# Tuning a nanobody against a Roadblock/LC7 domain protein

The target is a Roadblock/LC7 domain-containing protein from unclassified Oscillospiraceae.

Target sequence: MSIRQFIEENNIAVFVRADLKTCEFEITEGSARLSSRDLLEQLILNGSVEGLKNSIKDQLMPRIWMQGRTKCFVCQPDENCLVALFLDSDLDLKELYLYAKRLDSLLAKVM

Starting nanobody, numbered sequentially: QVQLQESGGGLVQAGGSLRLSCAASGNTSSIRTIGWYRQAPGKEREFVAAINRDGNPLYADSVKGRFTISRDNAKNTVYLQMNSLKPEDTAVYYCASLSRRYWGQGTQVTVSS

Predicted complex (target, then binder):
Amino acid sequence: MSIRQFIEENNIAVFVRADLKTCEFEITEGSARLSSRDLLEQLILNGSVEGLKNSIKDQLMPRIWMQGRTKCFVCQPDENCLVALFLDSDLDLKELYLYAKRLDSLLAKVM
Amino acid sequence: QVQLQESGGGLVQAGGSLRLSCAASGNTSSIRTIGWYRQAPGKEREFVAAINRDGNPLYADSVKGRFTISRDNAKNTVYLQMNSLKPEDTAVYYCASLSRRYWGQGTQVTVSS
Repeated sequence: MSIRQFIEENNIAVFVRADLKTCEFEITEGSARLSSRDLLEQLILNGSVEGLKNSIKDQLMPRIWMQGRTKCFVCQPDENCLVALFLDSDLDLKELYLYAKRLDSLLAKVM
Repeated sequence: QVQLQESGGGLVQAGGSLRLSCAASGNTSSIRTIGWYRQAPGKEREFVAAINRDGNPLYADSVKGRFTISRDNAKNTVYLQMNSLKPEDTAVYYCASLSRRYWGQGTQVTVSS
């Protein structure tokens, strides 16, 4: 499964790769819609790779942010890479966490 | 070290068009996503558009449909084509890596009503 296929099959609106060695972001927008851009702006567009790394320190992974329907899952597919997945979801908290874990597992196979 | 240099700003009437360029030099292989931010007088810088190495773009909602970002890898240059310009597009436009570690010096865009 390619990263493009992962994005589209899982309705990811924005896929962000953070390279922990170079401290650079790479963004890929999928075809799915995102109801709010506020988390994307806060965490990525107005944030930093170091800030994202610090935000997961001592946190249960994948780390989840929520704002209304919009969610951001931060996964770590390997020691030098973080991935932030932005998508809309109406799942309740328990189901949302199980979904985030499933995506994290799939991402590890794609990366 | 990466250097980013903007060009193409200017004065244009509402409804007009401008094309901004961002030339990248130095160790450009380390740049994965290049974007444009803008800052209007008295306001904070805001995201405008970005493009990754594969040419996949991302736009702020306020410019989607009017602005087009593109990349010429042979010239290490990113372009922002700005159409249907409005007075509220008036700002200094900055080219930047998306990590915001590298910034250009900015180019002024002024849209008269």

All structures and binding effects described here are computed, not measured.

1. For N52Y/R100L, the model expects binding to fall sharply from the starting design. In CDR2, Asn52 hydrogen-bonds to target Thr28 and the backbone of Ile27, while Arg100 in CDR3 bonds to the backbone of target Leu45 and Asn46. Tyrosine is probably too bulky to replace the amide, and leucine's side chain cannot hydrogen-bond. The mutant has no reliable pose.

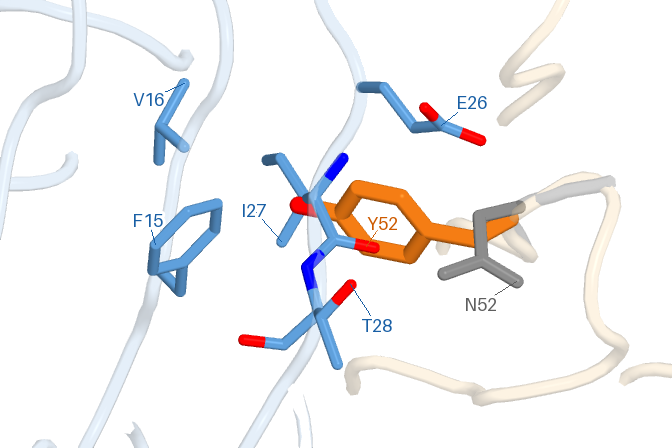
N52Y overlaid on the earlier pose near target Glu26, Ile27 and Thr28, with the old side chain gray, the new one orange and the target blue. Each close-up shows one of several predicted models, with close polar atoms joined by dashes; the text goes by what most predictions agree on, which may be fewer bonds.

2. Taken as a pair, S97N/L98F appears in the model to disfavor binding strongly. Within CDR3, Ser97 only grazes target Glu24, but Leu98 rests against target Phe25 and Ile27. An aromatic ring may not fit this hydrophobic patch, although no dependable pose emerges to show it.

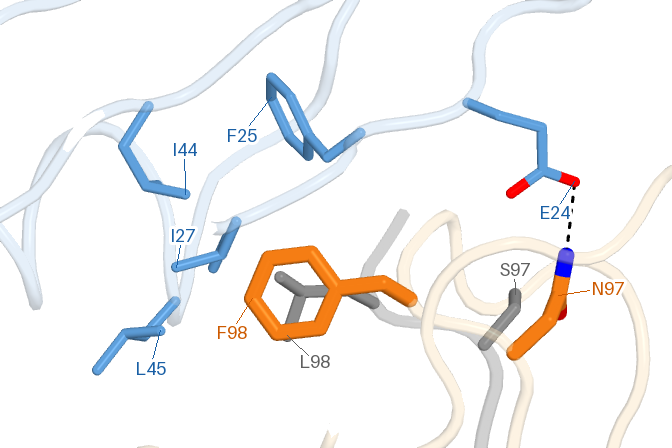
S97N/L98F beside target Glu24, Phe25, Ile27 and Leu45.

3. Bottom line on S30L/L98F: much poorer predicted binding. Ser30 in CDR1 has only a glancing contact with target Glu24, and the mutant again cannot be placed confidently. Two such results with different partners cast suspicion on Phe98, without isolating it.

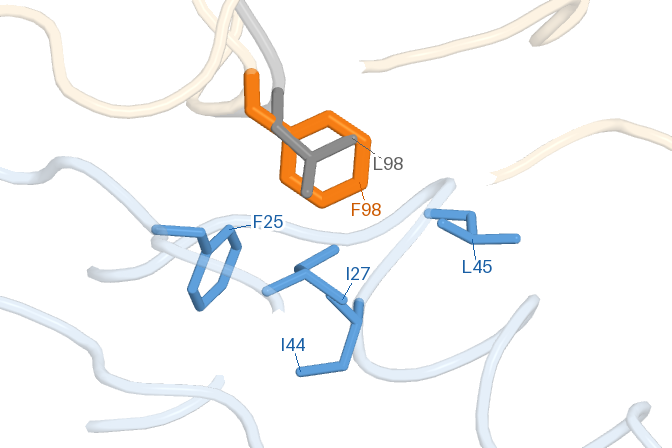
L98F among target Phe25, Ile27, Ile44 and Leu45.

4. With Y59G/Y102N, the model expects binding to drop steeply. Tyr59 in CDR2 bonds to target Arg37 through its backbone, which glycine retains, and Tyr102 in CDR3 just brushes target Glu24. These contacts do not explain why the pose becomes uncertain. Losing two aromatic rings may loosen the nanobody itself.

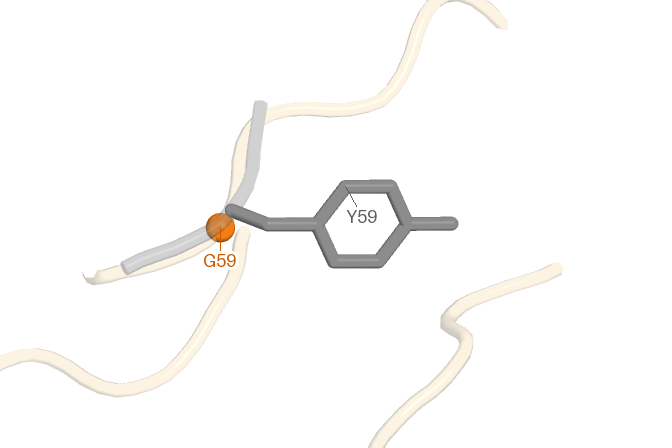
Y59G, with no target residue close enough to be drawn.

5. Taken together, I34M/L58S is predicted to favor binding. Position 34 in CDR1 makes no steady target contact with either side chain. In CDR2, Leu58 lies against target Ile27 and Glu29, whereas Ser58 stays against Glu29 and hydrogen-bonds to both it and target Arg37. A small hydroxyl plausibly suits these charged neighbors better, though Met34 could contribute indirectly. This mutant becomes the running best.

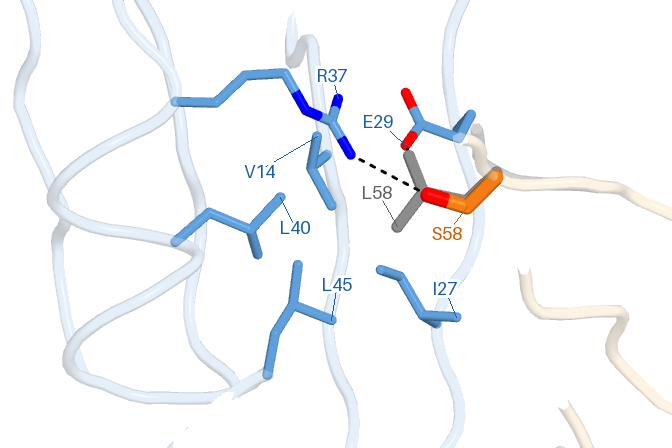
L58S near target Ile27, Glu29 and Arg37.

6. Bottom line on N56H/S58D: computed binding far below the running best, with no trustworthy pose. Asn56 in CDR2 touches target Thr28 and Glu29 and bonds to the latter's backbone, a fit that histidine's ring may disrupt. Asp58 might attract target Arg37, but it also brings a negative charge to where serine bonds with Glu29.

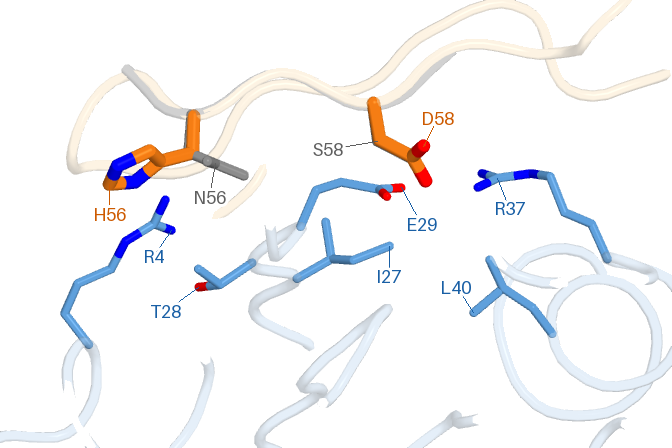
N56H/S58D overlaid on the earlier pose near target Thr28, Glu29 and Arg37.

7. For R32K/T33S, the model expects binding to rise substantially. In CDR1, Lys32 keeps arginine's contact with target Glu26 without its close approach to the like-charged target Arg17. Ser33 keeps threonine's hydrogen bond to the target Ile27 backbone and adds a backbone-to-backbone bond with target Phe25. The nanobody's Asn52 also gains contact with Glu26. Less repulsion and a closer fit to the target's strand may both help, and this mutant is the new running best.

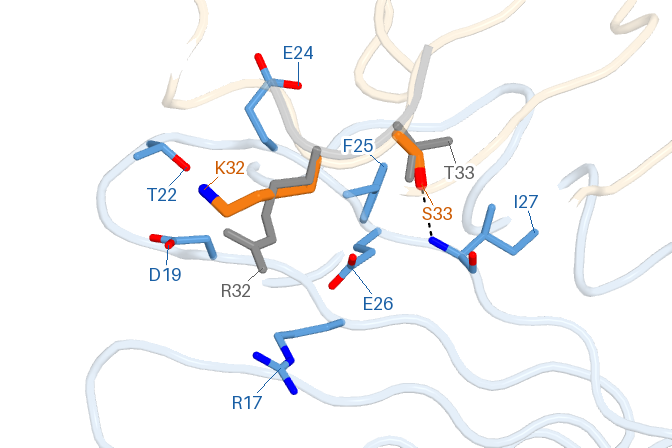
R32K/T33S beside target Arg17, Phe25, Glu26 and Ile27.

8. As a pair, S33K/P57K appears to weaken modelled binding severely. Ser33 sits tight against the backbone of target Phe25 and Ile27, where a long lysine probably has no room. Pro57 scarcely reaches target Glu29 but may stiffen CDR2. Without a credible pose, neither explanation can be checked.

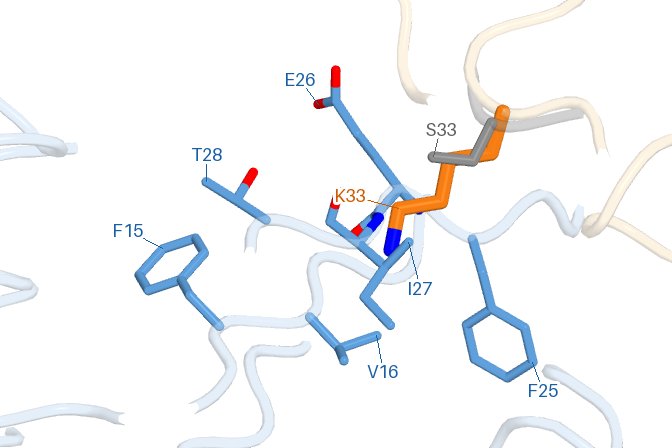
S33K overlaid on the earlier pose near target Phe25, Glu26 and Ile27.

9. Bottom line on S33A/S58K: a large predicted loss of binding, and no settled pose. Alanine is small enough for position 33 but lacks the hydroxyl that can bond to target Ile27. Lys58 could pair with target Glu29, yet it puts a long, positive side chain where serine bonds to target Arg37.

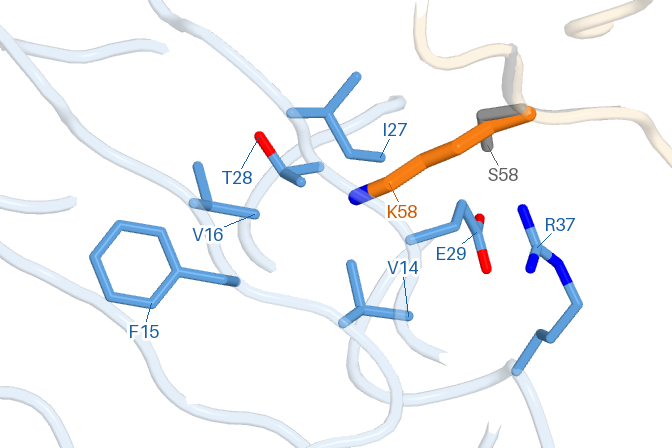
S58K overlaid on the earlier pose near target Ile27, Glu29 and Arg37.

10. For S33T/S58L, the model expects binding to fall a long way. Both positions revert to their starting residues. Thr33 still bonds to target Ile27 but loses the backbone link to Phe25, and Leu58 gives up the hydrogen bonds to target Glu29 and Arg37. The nanobody's Asn52 and Asn56 lose contact with target Glu26 and Glu29, respectively, while its Asp54 nears the like-charged Glu26. This supports the value of the two serines as a pair.

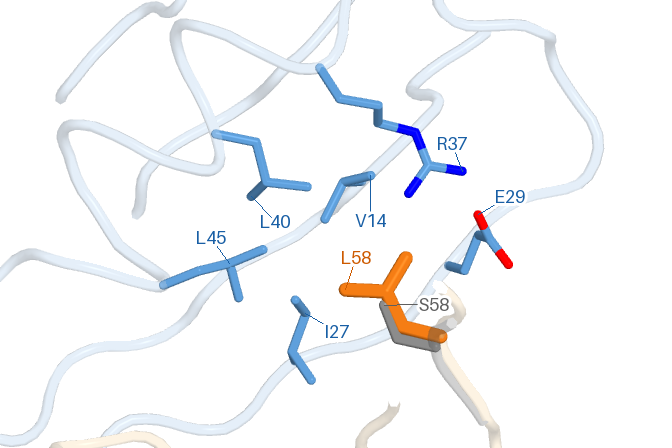
S58L near target Ile27, Glu29 and Arg37.

11. Taken together, N56D/Y102W appears to disfavor binding in the model. Asp56 forms a salt bridge with target Arg4, and Trp102 turns a faint touch on target Glu24 into a hydrogen bond. However, Asn56's contacts with target Thr28 and Glu29 disappear, including the backbone bond. The new interactions apparently do not repay that loss.

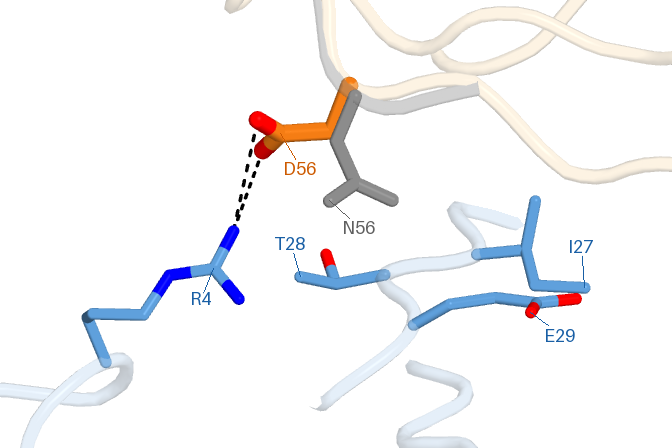
N56D near target Arg4, Thr28 and Glu29.

12. Bottom line on S33T/S99A: much weaker computed binding, with no convincing pose. Ser99 in CDR3 hydrogen-bonds to target Glu24, which alanine's side chain cannot do. Threonine adds a methyl group at position 33, beside target Phe25 and Ile27. The pair may therefore weaken two holds on the same strand.

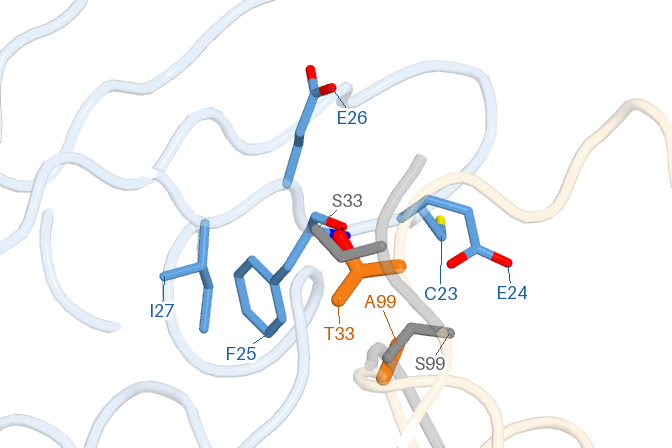
S33T/S99A along the target strand from Cys23 to Ile27.

13. With S30R/N56Y, the model expects binding to decline markedly. Ser30 now rests on target Thr22, whereas Arg30 only skims Thr22 and Glu24. Tyr56 leans on target Arg4 in place of Thr28 and Glu29. The nanobody's Ser58 and Arg101 lose their bonds to target Arg37 and Thr22, and its Asp54 approaches Glu26. As with Asp56, reaching Arg4 seems a poor exchange for holding the strand.

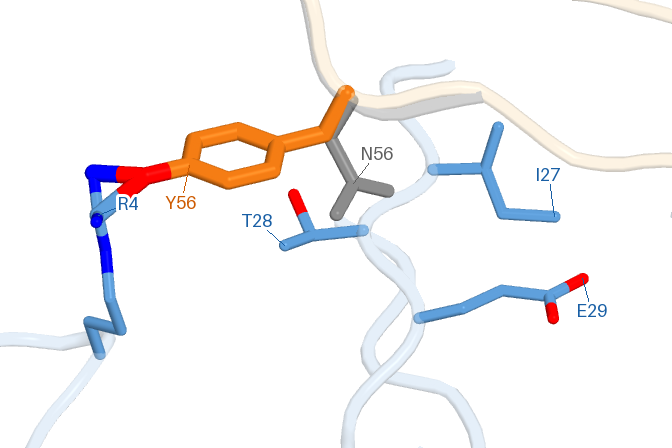
N56Y near target Arg4, Thr28 and Glu29.

14. In combination, S33T/L98I is predicted to disfavor binding heavily. Ile98 keeps leucine's contacts with target Phe25 and Ile27 and adds Leu45, but Thr33 again lacks the backbone bond to Phe25. Ser58 loses its hold on target Ile27 and Arg37, Asn52 leaves target Glu26, and Asp54 draws near it. Every mutant restoring Thr33 fares far worse, which suggests that its methyl group hinders the fit, though it is never tested alone.

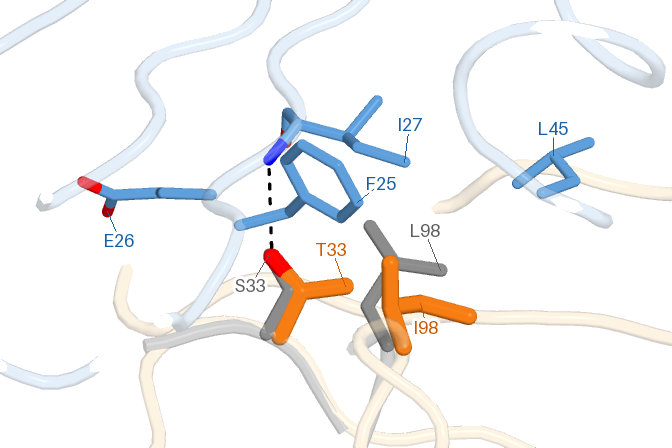
S33T/L98I beside target Phe25, Ile27 and Leu45.

15. Bottom line on Y59W/S99R: far poorer predicted binding, and no well-defined pose. Arginine might seem a natural partner for target Glu24, but Ser99 already bonds to it at short range, so a long side chain may be crowded. Tryptophan adds bulk at position 59, whose bond to target Arg37 needs only the backbone.

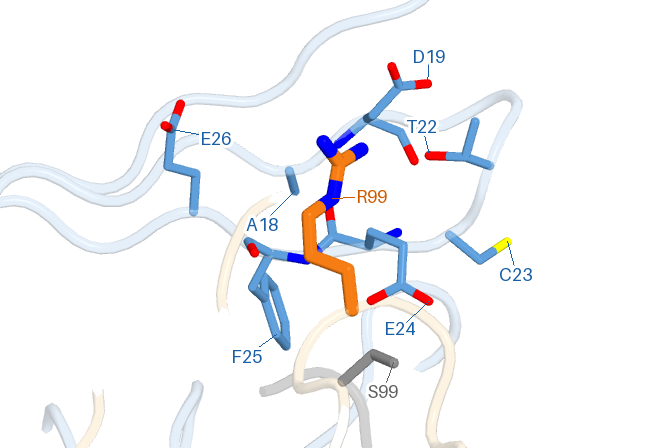
S99R overlaid on the earlier pose near target Cys23, Glu24 and Phe25.

16. For N56A/R101Y, the model expects binding to fall drastically. Alanine removes the amide that lies along target Thr28 and Glu29. In CDR3, Arg101 bonds to the target Thr22 backbone and touches Cys23, a reach that rigid tyrosine may not reproduce. The pose is too uncertain to tell which matters more.

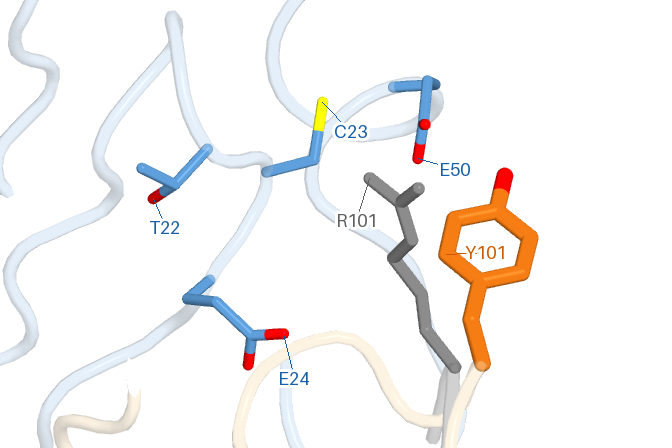
R101Y overlaid on the earlier pose near target Thr22, Cys23 and Glu24.

17. Taken together, S30K/R53Q appears to favor binding in the model. Lys30 touches target Thr22, as serine does. In CDR2, Gln53 gives up arginine's salt bridge with target Glu26 and hardly contacts it, while the nanobody's Asp54 comes close to that same negative charge. The contacts do not explain the gain, but the salt bridge is evidently dispensable here. This mutant becomes the running best.

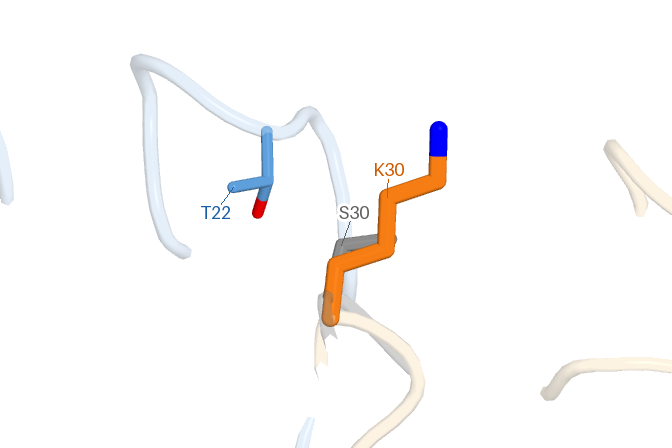
S30K beside target Thr22.

18. Bottom line on P57S/R101P: much lower predicted binding, without a reliable pose. Pro57 has only marginal contact with target Glu29, and Arg101 lies against target Cys23. Removing a proline from CDR2 and putting one into CDR3 may reshape both loops, besides costing the arginine's contact.

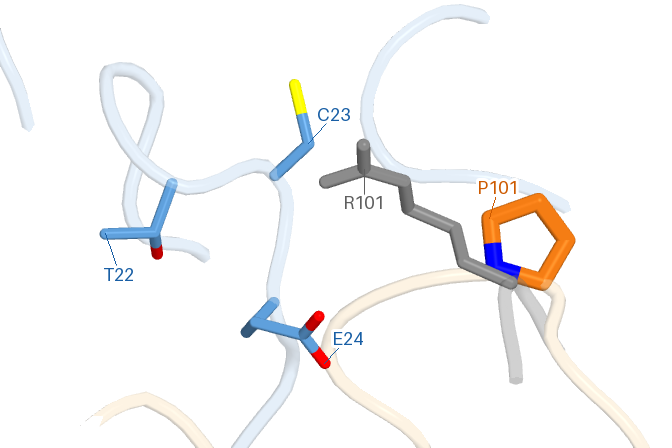
R101P overlaid on the earlier pose near target Thr22, Cys23 and Glu24.

The best design overall is mutant 17, which carries S30K/R32K/T33S/I34M/R53Q/L58S. It has a confidently modelled interface and is predicted to bind far better than the starting nanobody.

Final sequence: QVQLQESGGGLVQAGGSLRLSCAASGNTSKIKSMGWYRQAPGKEREFVAAINQDGNPSYADSVKGRFTISRDNAKNTVYLQMNSLKPEDTAVYYCASLSRRYWGQGTQVTVSS

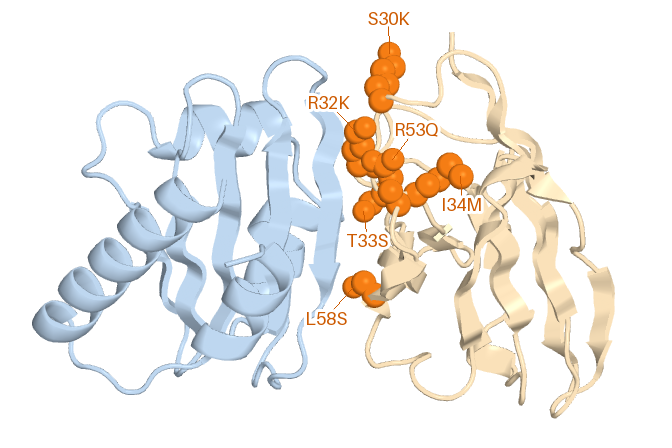
The final complex, with the target pale blue, the nanobody pale orange and the side chains that differ from the start as orange spheres.

The predictions favor a binder that fits closely along the target's strand from Cys23 to Glu29, largely through small polar side chains. On the nanobody, these are Ser33 against the Phe25 and Ile27 backbone, Asn52 and Asn56 along Ile27 to Glu29, Ser58 between Glu29 and Arg37, and Ser99 at Glu24. Lys32 touches target Glu26 while staying clear of Arg17.

The favored design also covers target Phe25, Ile27 and Leu45 with Leu98, assisted by framework Phe47 at Leu45. Its Tyr37 and Arg100 bond to the target backbone around Leu45, Arg101 contacts Cys23, and the Tyr59 backbone bonds to Arg37.

The predictions argue against extra bulk or charge at positions 33, 52, 56, 58 and 99, removing the hydroxyls at 33 and 99, an aromatic ring at 98, and trading contact with the strand for contact with target Arg4. Because every mutant changes two residues, these preferences are inferences from pairs.